# Designing a nanobody against a thiol reductase-like protein

The target is a gamma-interferon-inducible lysosomal thiol reductase-like protein from Parasitengona, possibly just one domain of it.

Target sequence: MFISEEKVNISLYYETYCPFCRKFVTEQLYPTYVAVGEIMNIELVPYGNAQHREFKNGTIQFECQHGPSECVANMIHACVINLVKDMKLIMPFINCMESQEDPASSAKLCCEKVGIDYDRINRCQNSEQGQKFLLSEGIKTEKFQPPIPGVPFIVVNSYD

Starting nanobody (VHH): QVQLQESGGGLVQAGGSLRLSCAVSGSTGIFDYMGWYRQAPGKQREFVASISSDGRTRYRDSVKGRFTISRDNAKNTVYLQMNSLKPEDTAVYYCNAKEIVRGDYPISYQYWGQGTQVTVSS

The predicted pose of the binder on its target:
Amino acid sequence: MFISEEKVNISLYYETYCPFCRKFVTEQLYPTYVAVGEIMNIELVPYGNAQHREFKNGTIQFECQHGPSECVANMIHACVINLVKDMKLIMPFINCMESQEDPASSAKLCCEKVGIDYDRINRCQNSEQGQKFLLSEGIKTEKFQPPIPGVPFIVVNSYD
Amino acid sequence: QVQLQESGGGLVQAGGSLRLSCAVSGSTGIFDYMGWYRQAPGKQREFVASISSDGRTRYRDSVKGRFTISRDNAKNTVYLQMNSLKPEDTAVYYCNAKEIVRGDYPISYQYWGQGTQVTVSS
Repeated sequence: MFISEEKVNISLYYETYCPFCRKFVTEQLYPTYVAVGEIMNIELVPYGNAQHREFKNGTIQFECQHGPSECVANMIHACVINLVKDMKLIMPFINCMESQEDPASSAKLCCEKVGIDYDRINRCQNSEQGQKFLLSEGIKTEKFQPPIPGVPFIVVNSYD
Repeated sequence: QVQLQESGGGLVQAGGSLRLSCAVSGSTGIFDYMGWYRQAPGKQREFVASISSDGRTRYRDSVKGRFTISRDNAKNTVYLQMNSLKPEDTAVYYCNAKEIVRGDYPISYQYWGQGTQVTVSS
């Protein structure tokens, strides 16, 4: 039985089309995960500076800083994060999408590259489930204290 | 290594008072924010109060007027004065400290204490 090693808890608050977020993911977070991922507990919170509005029929509409494609890509990320749950698949997927010329249109390519079922993710992001997943990321973002000043926002947690 | 140590918890009757303290060791800097969170059995950890390095305070609505947060930057210590305690204030209280490092990206380093039990009997 191994004694558990001390791990670093990292949360990233981001949005999928922000150039600084994309640069952080592809140039810092993913390479670090490849190198020392076994000592990292990563939480990914795709929402950023988005806003949401709930209608009487229960539909949730999102408004994203970089336009409707960012909302699509944010929701795809939220679906993968919540449905796949395996960081060994999630991190390379996120890195793949953030590396492409247009993140939102690259979901199928990136799912296939890492072995994620694209049809499952696509159904999620076209559904109320996808809306609820992205809303939960928005609630996390909005509850952080003190209010997040901008994205990417990196939180490093340590327990003594 | 940064360590946070809470003290001042205990058992008290409803309407009573307690003063929590949290001392930081292993740090030479002043934290941007210090604060208190609490967690009752079966519930999620919740924000109670925070204070910035220049003294600005925030409180959970349910404790406003009853709790007062303060800090002593020279001693790297944060305090929570809890008055008019109610049974619903029963929880483990955790000290939290945040240092925000600004560079290419803002990074919030946060540290937690081990917690101190506060029990308010009716």

The site centers on the target's F153 to S158 strand, the loop from F144 to P152, and a helix carrying F20, K23 and F24. The binder's CDR3 lies along the strand, while its Y33, R58 and K98 meet the loop. Numbering is sequential along each chain, with no antibody scheme.

All structures and outcomes here are computed rather than measured, so real binding may differ. Each round makes substitutions in the incumbent, the best binder so far, and is compared with it.

## 1. K98->M

First up is K98->M in CDR3, and the predicted call is no real change in binding. Methionine keeps lysine's packing on target F144 and P146 but gives up its hydrogen bond to the Q145 backbone. That bond appears dispensable while the packing survives. K98 stays.

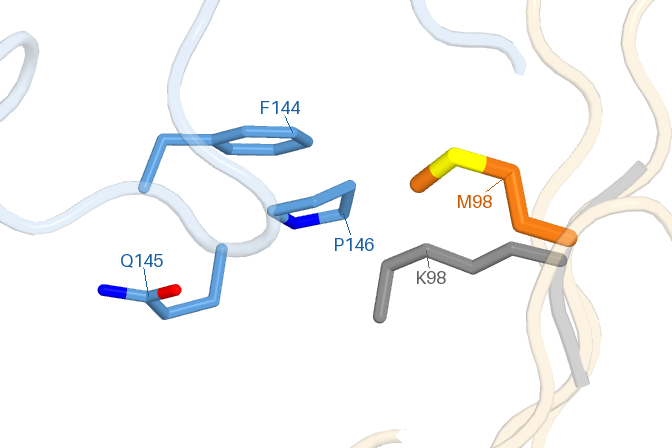
K98->M near target F144, Q145 and P146, with the old side chain gray, the new one orange and target residues blue. Only one of the repeated predictions is pictured each time, with dashes for its possible hydrogen bonds; the discussion ignores those that don't recur across predictions.

## 2. I107->L

Predicted binding after I107->L is weaker. Both side chains rest on target I154, but binder S108 loses its contact with target V155. Isoleucine branches at the beta carbon, which favors an extended backbone, so leucine may hold this stretch of CDR3 less well. I107 stays.

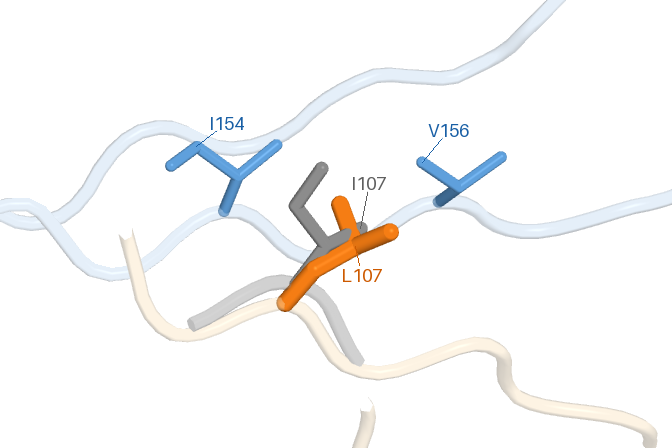
I107->L with target I154 and V156.

## 3. Y109->R

In a word, the prediction for Y109->R is worse. Tyrosine lies against target V156, whereas arginine only grazes it, and binder W112 loses target Y159. A flexible, charged side chain is probably a poor cover for valine. Y109 stays.

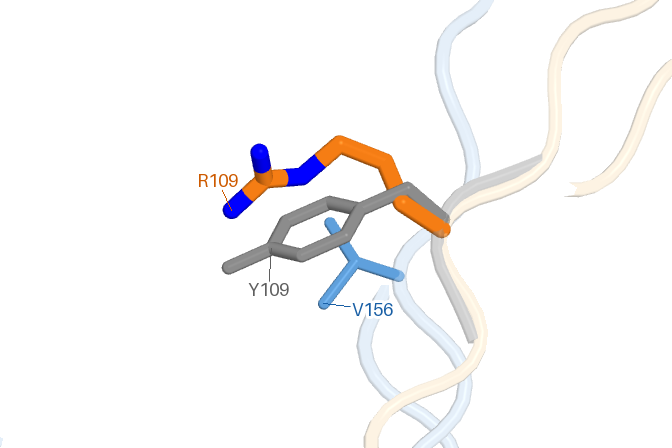
Y109->R beside target V156.

## 4. P106->W

Predicted affinity for the P106->W variant goes up. Proline only brushes target P152 and I154. Tryptophan packs against P149, G150 and F153, and its backbone hydrogen-bonds to I154. Proline has no backbone NH to donate, so the gain may come from strand pairing as well as added surface.

Although binder Y105 loses target F20 and binder W112 loses target Y159, this becomes the incumbent.

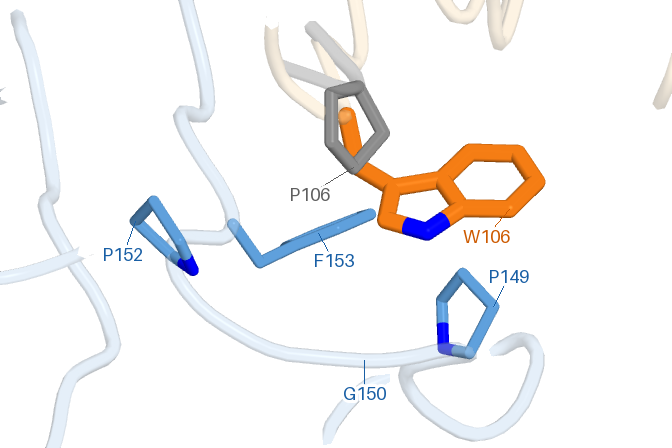
P106->W among target P149, G150, P152 and F153.

## 5. S108->V

Once S108->V is in the sequence, expected affinity is higher. The partners are unchanged: target F153 and V155 for the side chain, I154 and V156 for the backbone. Valine presumably suits this greasy spot better than a hydroxyl does, and it favors strand geometry. V108 carries forward.

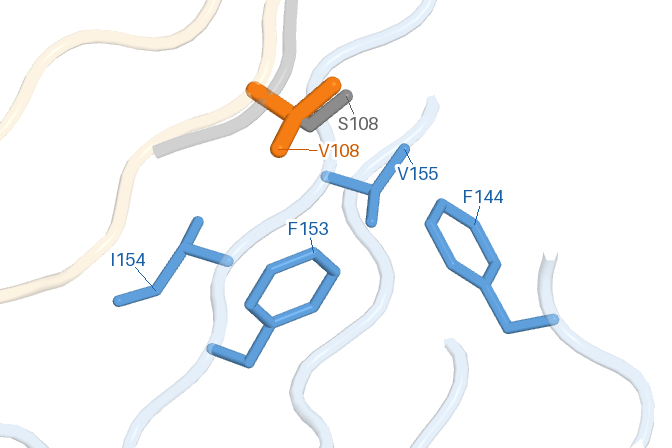
S108->V with target F144, F153, I154 and V155.

## 6. D104->S

Next is D104->S, which is predicted to do little to binding. Aspartate just skims target F20, and serine makes no lasting contact. A backbone hydrogen bond that the incumbent makes from W106 to target P152 also drops out, at no evident cost. D104 stays.

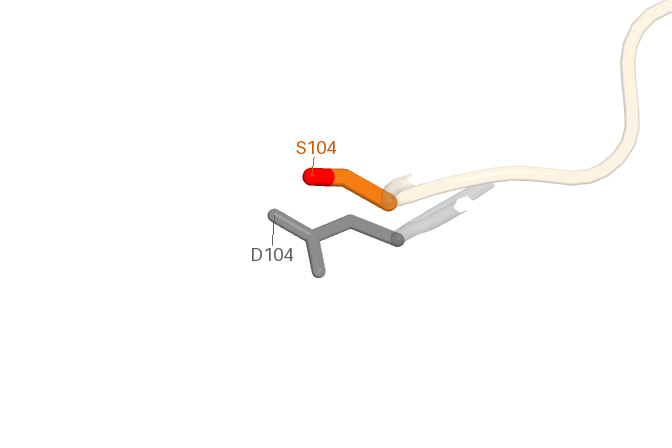
D104->S, with no target residue close enough to draw.

## 7. Y33->V, K98->S and Y111->S

Modelled binding after Y33->V, K98->S and Y111->S is much weaker. In CDR1, valine hardly reaches target P146, which tyrosine covered. S98 loses target F144, Q145 and P146, and S111 gives up a faint touch on target S158.

Binder Y37 gains a hydrogen bond to the target's Q145 backbone, but binder R58 loses its bond to Q145 and V108 loses target V155. Uncovering the loop is the likely problem, though no single substitution can be blamed. The incumbent stands.

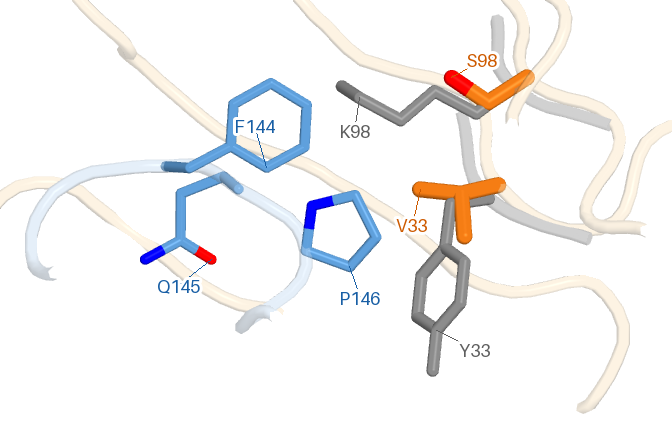
K98->S and Y33->V facing target F144, Q145 and P146.

## 8. V101->I, Y105->F and W106->I

My one-word summary of the prediction for V101->I, Y105->F and W106->I is better. Position 101 makes no steady contact either way. F105 keeps target F24 and P152 and trades I154 for F20 and K23, while binder D104 settles against F20. I106 lets go of target P149 but retains G150, F153 and both backbone bonds.

Dropping the hydroxyl may let ring 105 sit better against the helix, and isoleucine suits a strand, but the contributions can't be separated. All three enter the incumbent.

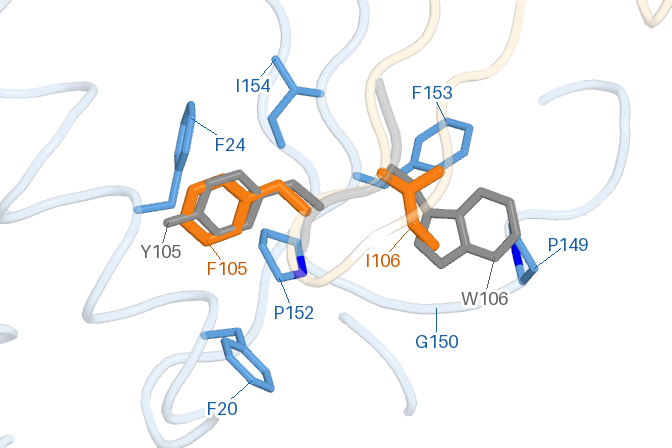
Y105->F and W106->I with target F20, F24, P149, G150, P152, F153 and I154.

## 9. R58->N

Predicted affinity for the R58->N variant stays about the same. This CDR2 position swaps packing on target P147 for a hydrogen bond to Q145, apparently an even trade. R58 stays.

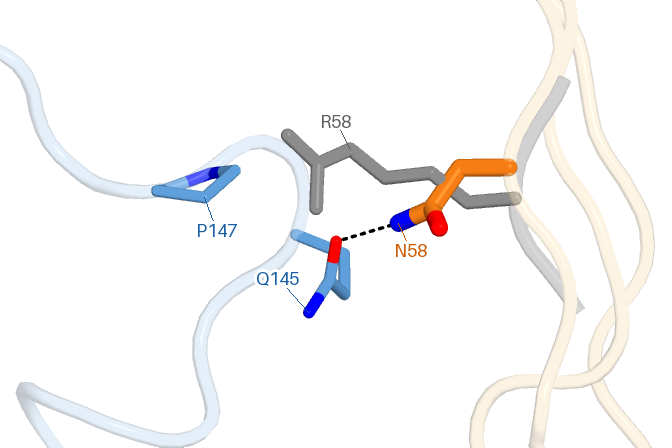
R58->N near target Q145 and P147.

## 10. R58->W, D104->E and F105->L

With R58->W, D104->E and F105->L in place, expected affinity is far lower. W58 leaves target P147 and scarcely meets Q145, and E104 loses F20. L105 holds F24 and picks up I154, but releases F20, K23 and P152.

Binder I106 also loses target G150 and its backbone bond to P152. Removing the ring at 105 may loosen this end of CDR3, although the other substitutions could contribute. None is kept.

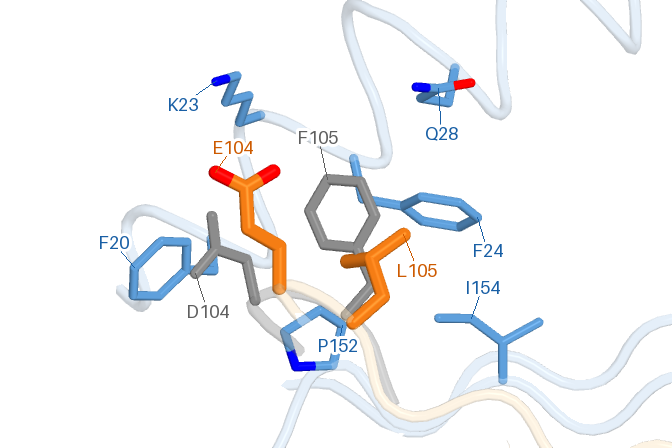
F105->L and D104->E with target F20, K23, F24, Q28, P152 and I154.

## 11. F105->G, I106->S and Q110->K

For F105->G, I106->S and Q110->K, the predicted call is sharply reduced binding. The binder has no reliable placement, so there are no new contacts to interpret. The substitutions remove the ring against the target's helix, the hydrophobic group on F153 and the amide that bonds to N157. Together that is plausibly too much to lose, and the incumbent stands.

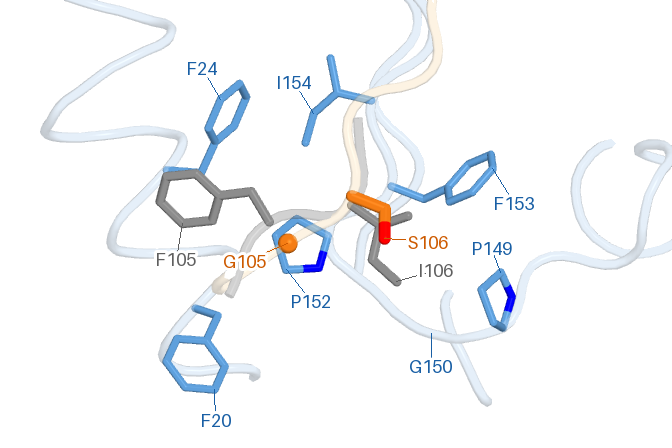
I106->S and F105->G with target F20, F24, P149, G150, P152, F153 and I154.

## 12. Q110->F

Computed binding after Q110->F is weaker. The ring keeps target V155 and the backbone bond to V156 and adds packing on F144 and N157, but it cannot hydrogen-bond to N157 as glutamine does.

Binder K98 loses target F144, framework F47 loses Q145, and R58 shifts from P147 to Q145. The lost bond, crowding at the loop, or both may outweigh the new packing. Q110 stays.

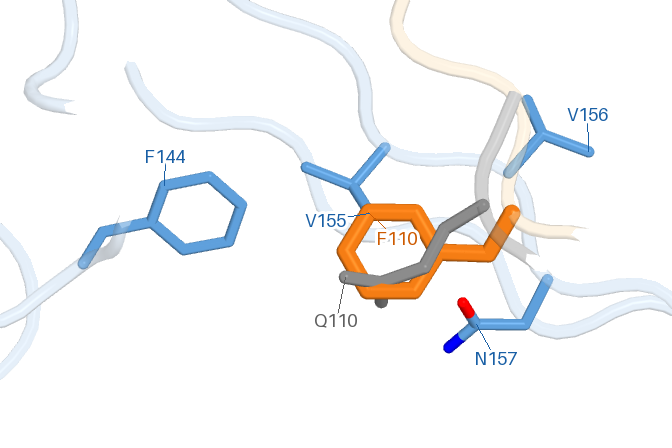
Q110->F with target F144, V155, V156 and N157.

## 13. Y33->D, F105->Y and I107->T

In a word, Y33->D, F105->Y and I107->T are predicted to be neutral. D33 keeps only a glancing contact with target P146. Y105 still covers F20, F24 and P152, exchanging K23 for I154, and T107 stays on I154. Binder D104 loses target F20, and I106 moves from G150 to P149.

Threonine is beta-branched like isoleucine, which fits the reading from round 2, though offsetting effects could be hidden here. The incumbent is unchanged.

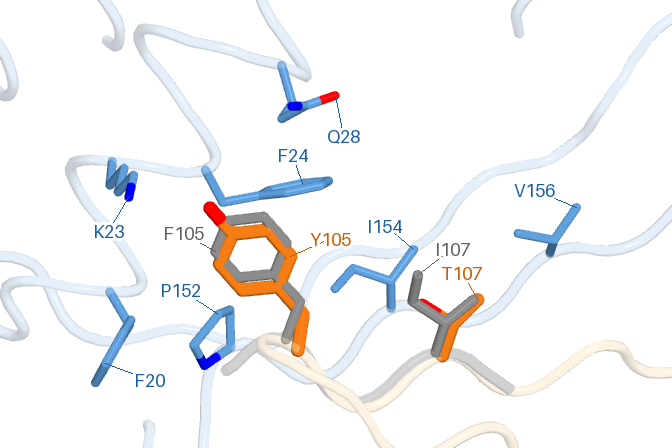
F105->Y and I107->T with target F20, K23, F24, Q28, P152, I154 and V156.

## 14. V108->I

Predicted affinity for the V108->I variant drops steeply. Isoleucine keeps valine's packing on target F153 and V155 and the same backbone bonds, so local contacts don't explain the drop. Binder F105, however, slides from target F20 and K23 onto I154. My guess is that the extra carbon overfills the space and displaces CDR3. V108 stays.

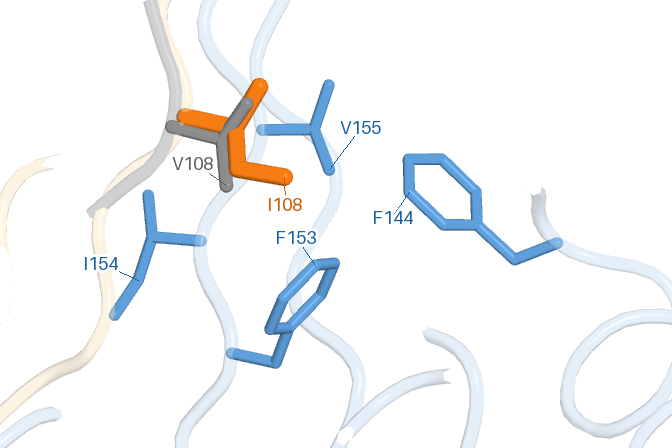
V108->I with target F144, F153, I154 and V155.

## 15. Y111->F

Once Y111->F is in, expected affinity is essentially unchanged. Tyrosine's marginal contact with target S158 disappears, suggesting that the hydroxyl adds little. Y111 stays.

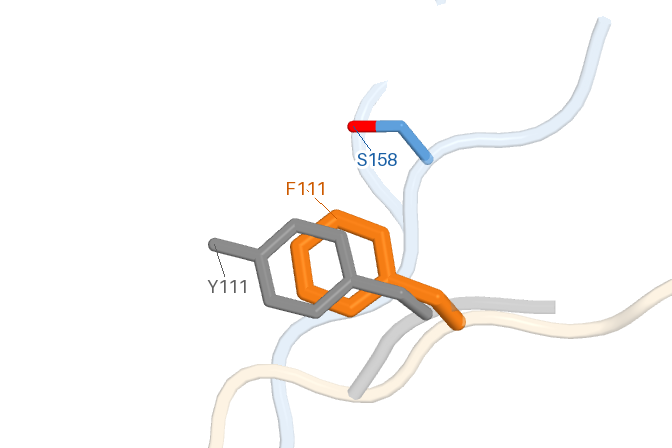
Y111->F beside target S158.

## 16. R102->N

The predicted call on R102->N is about the same binding. Arginine only skirts target P149 and asparagine has no stable contact, so this CDR3 position looks peripheral. R102 stays.

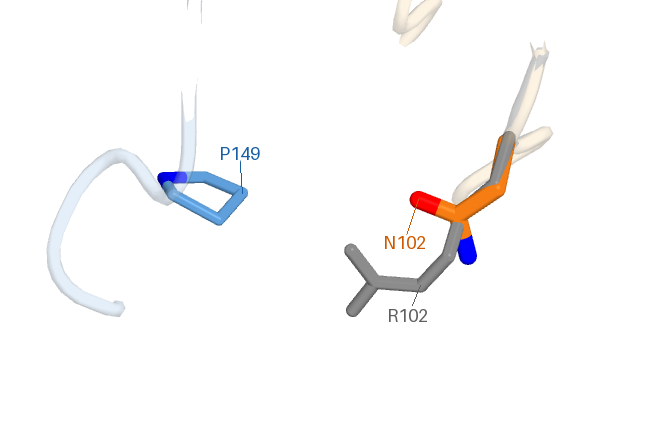
R102->N near target P149.

## 17. I106->P

Modelled binding after I106->P is weaker. Proline loses the packing on target G150 and F153 and the backbone bonds to P152 and I154, leaving a light touch on I154. Binder I107 gains target V156, while D104 loses F20. As in round 4, proline seems to interrupt the strand pairing. I106 stays.

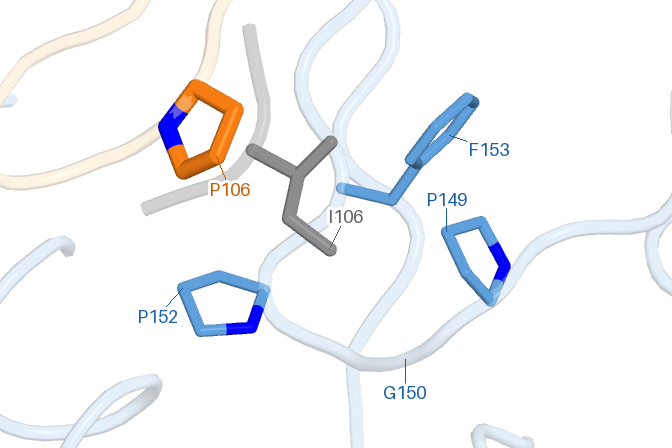
I106->P with target P149, G150, P152 and F153.

## 18. F105->H, V108->E and Y109->L

Summed up, the prediction for F105->H, V108->E and Y109->L is much worse. H105 trades target F20 and K23 for I154. E108 keeps its strand contacts and reaches F144, while L109 still rests on V156. Binder F47, R58 and K98 lose target Q145, P147 and F144, respectively.

Pushing a carboxylate among hydrophobic residues is a likely cost, but this round doesn't isolate it. None is kept.

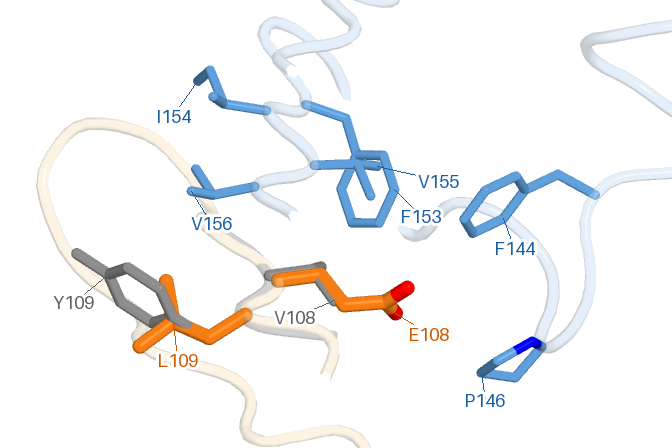
V108->E and Y109->L with target F144, P146, F153, I154, V155 and V156.

## What this target wants

The best design is the incumbent from round 8, carrying V101->I, Y105->F, P106->I and S108->V. It is predicted to bind far better than the start, with a confidently modelled interface.

Final sequence: QVQLQESGGGLVQAGGSLRLSCAVSGSTGIFDYMGWYRQAPGKQREFVASISSDGRTRYRDSVKGRFTISRDNAKNTVYLQMNSLKPEDTAVYYCNAKEIIRGDFIIVYQYWGQGTQVTVSS

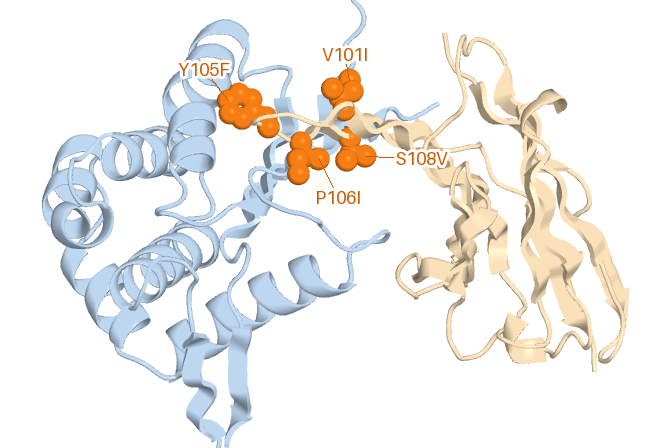
The final complex, with the target pale blue, the binder pale orange and side chains that differ from the start as orange spheres.

The predictions favor a CDR3 that pairs with the target's strand through the backbones of binder positions 106, 108 and 110. Position 106 does best with a hydrophobic residue that has a backbone NH, such as isoleucine or tryptophan. Position 108 wants valine against target F153 and V155: serine does less well, and isoleucine far worse.

Around that core, the favored binder has phenylalanine or tyrosine at 105 against target F20 and F24, a beta-branched residue at 107 on I154, tyrosine at 109 over V156, and glutamine at 110 to bond with N157. A long side chain at 98, lysine or methionine, covers target F144 and P146. Binder positions 58, 102, 104 and 111 each tolerate the single substitution tried there.

The predictions argue against proline at 106, leucine at 107, anything larger than valine at 108, arginine at 109 and phenylalanine at 110. Shrinking several contacting side chains at once also fares badly, and an extra contact is no guarantee of improvement if neighboring ones are lost.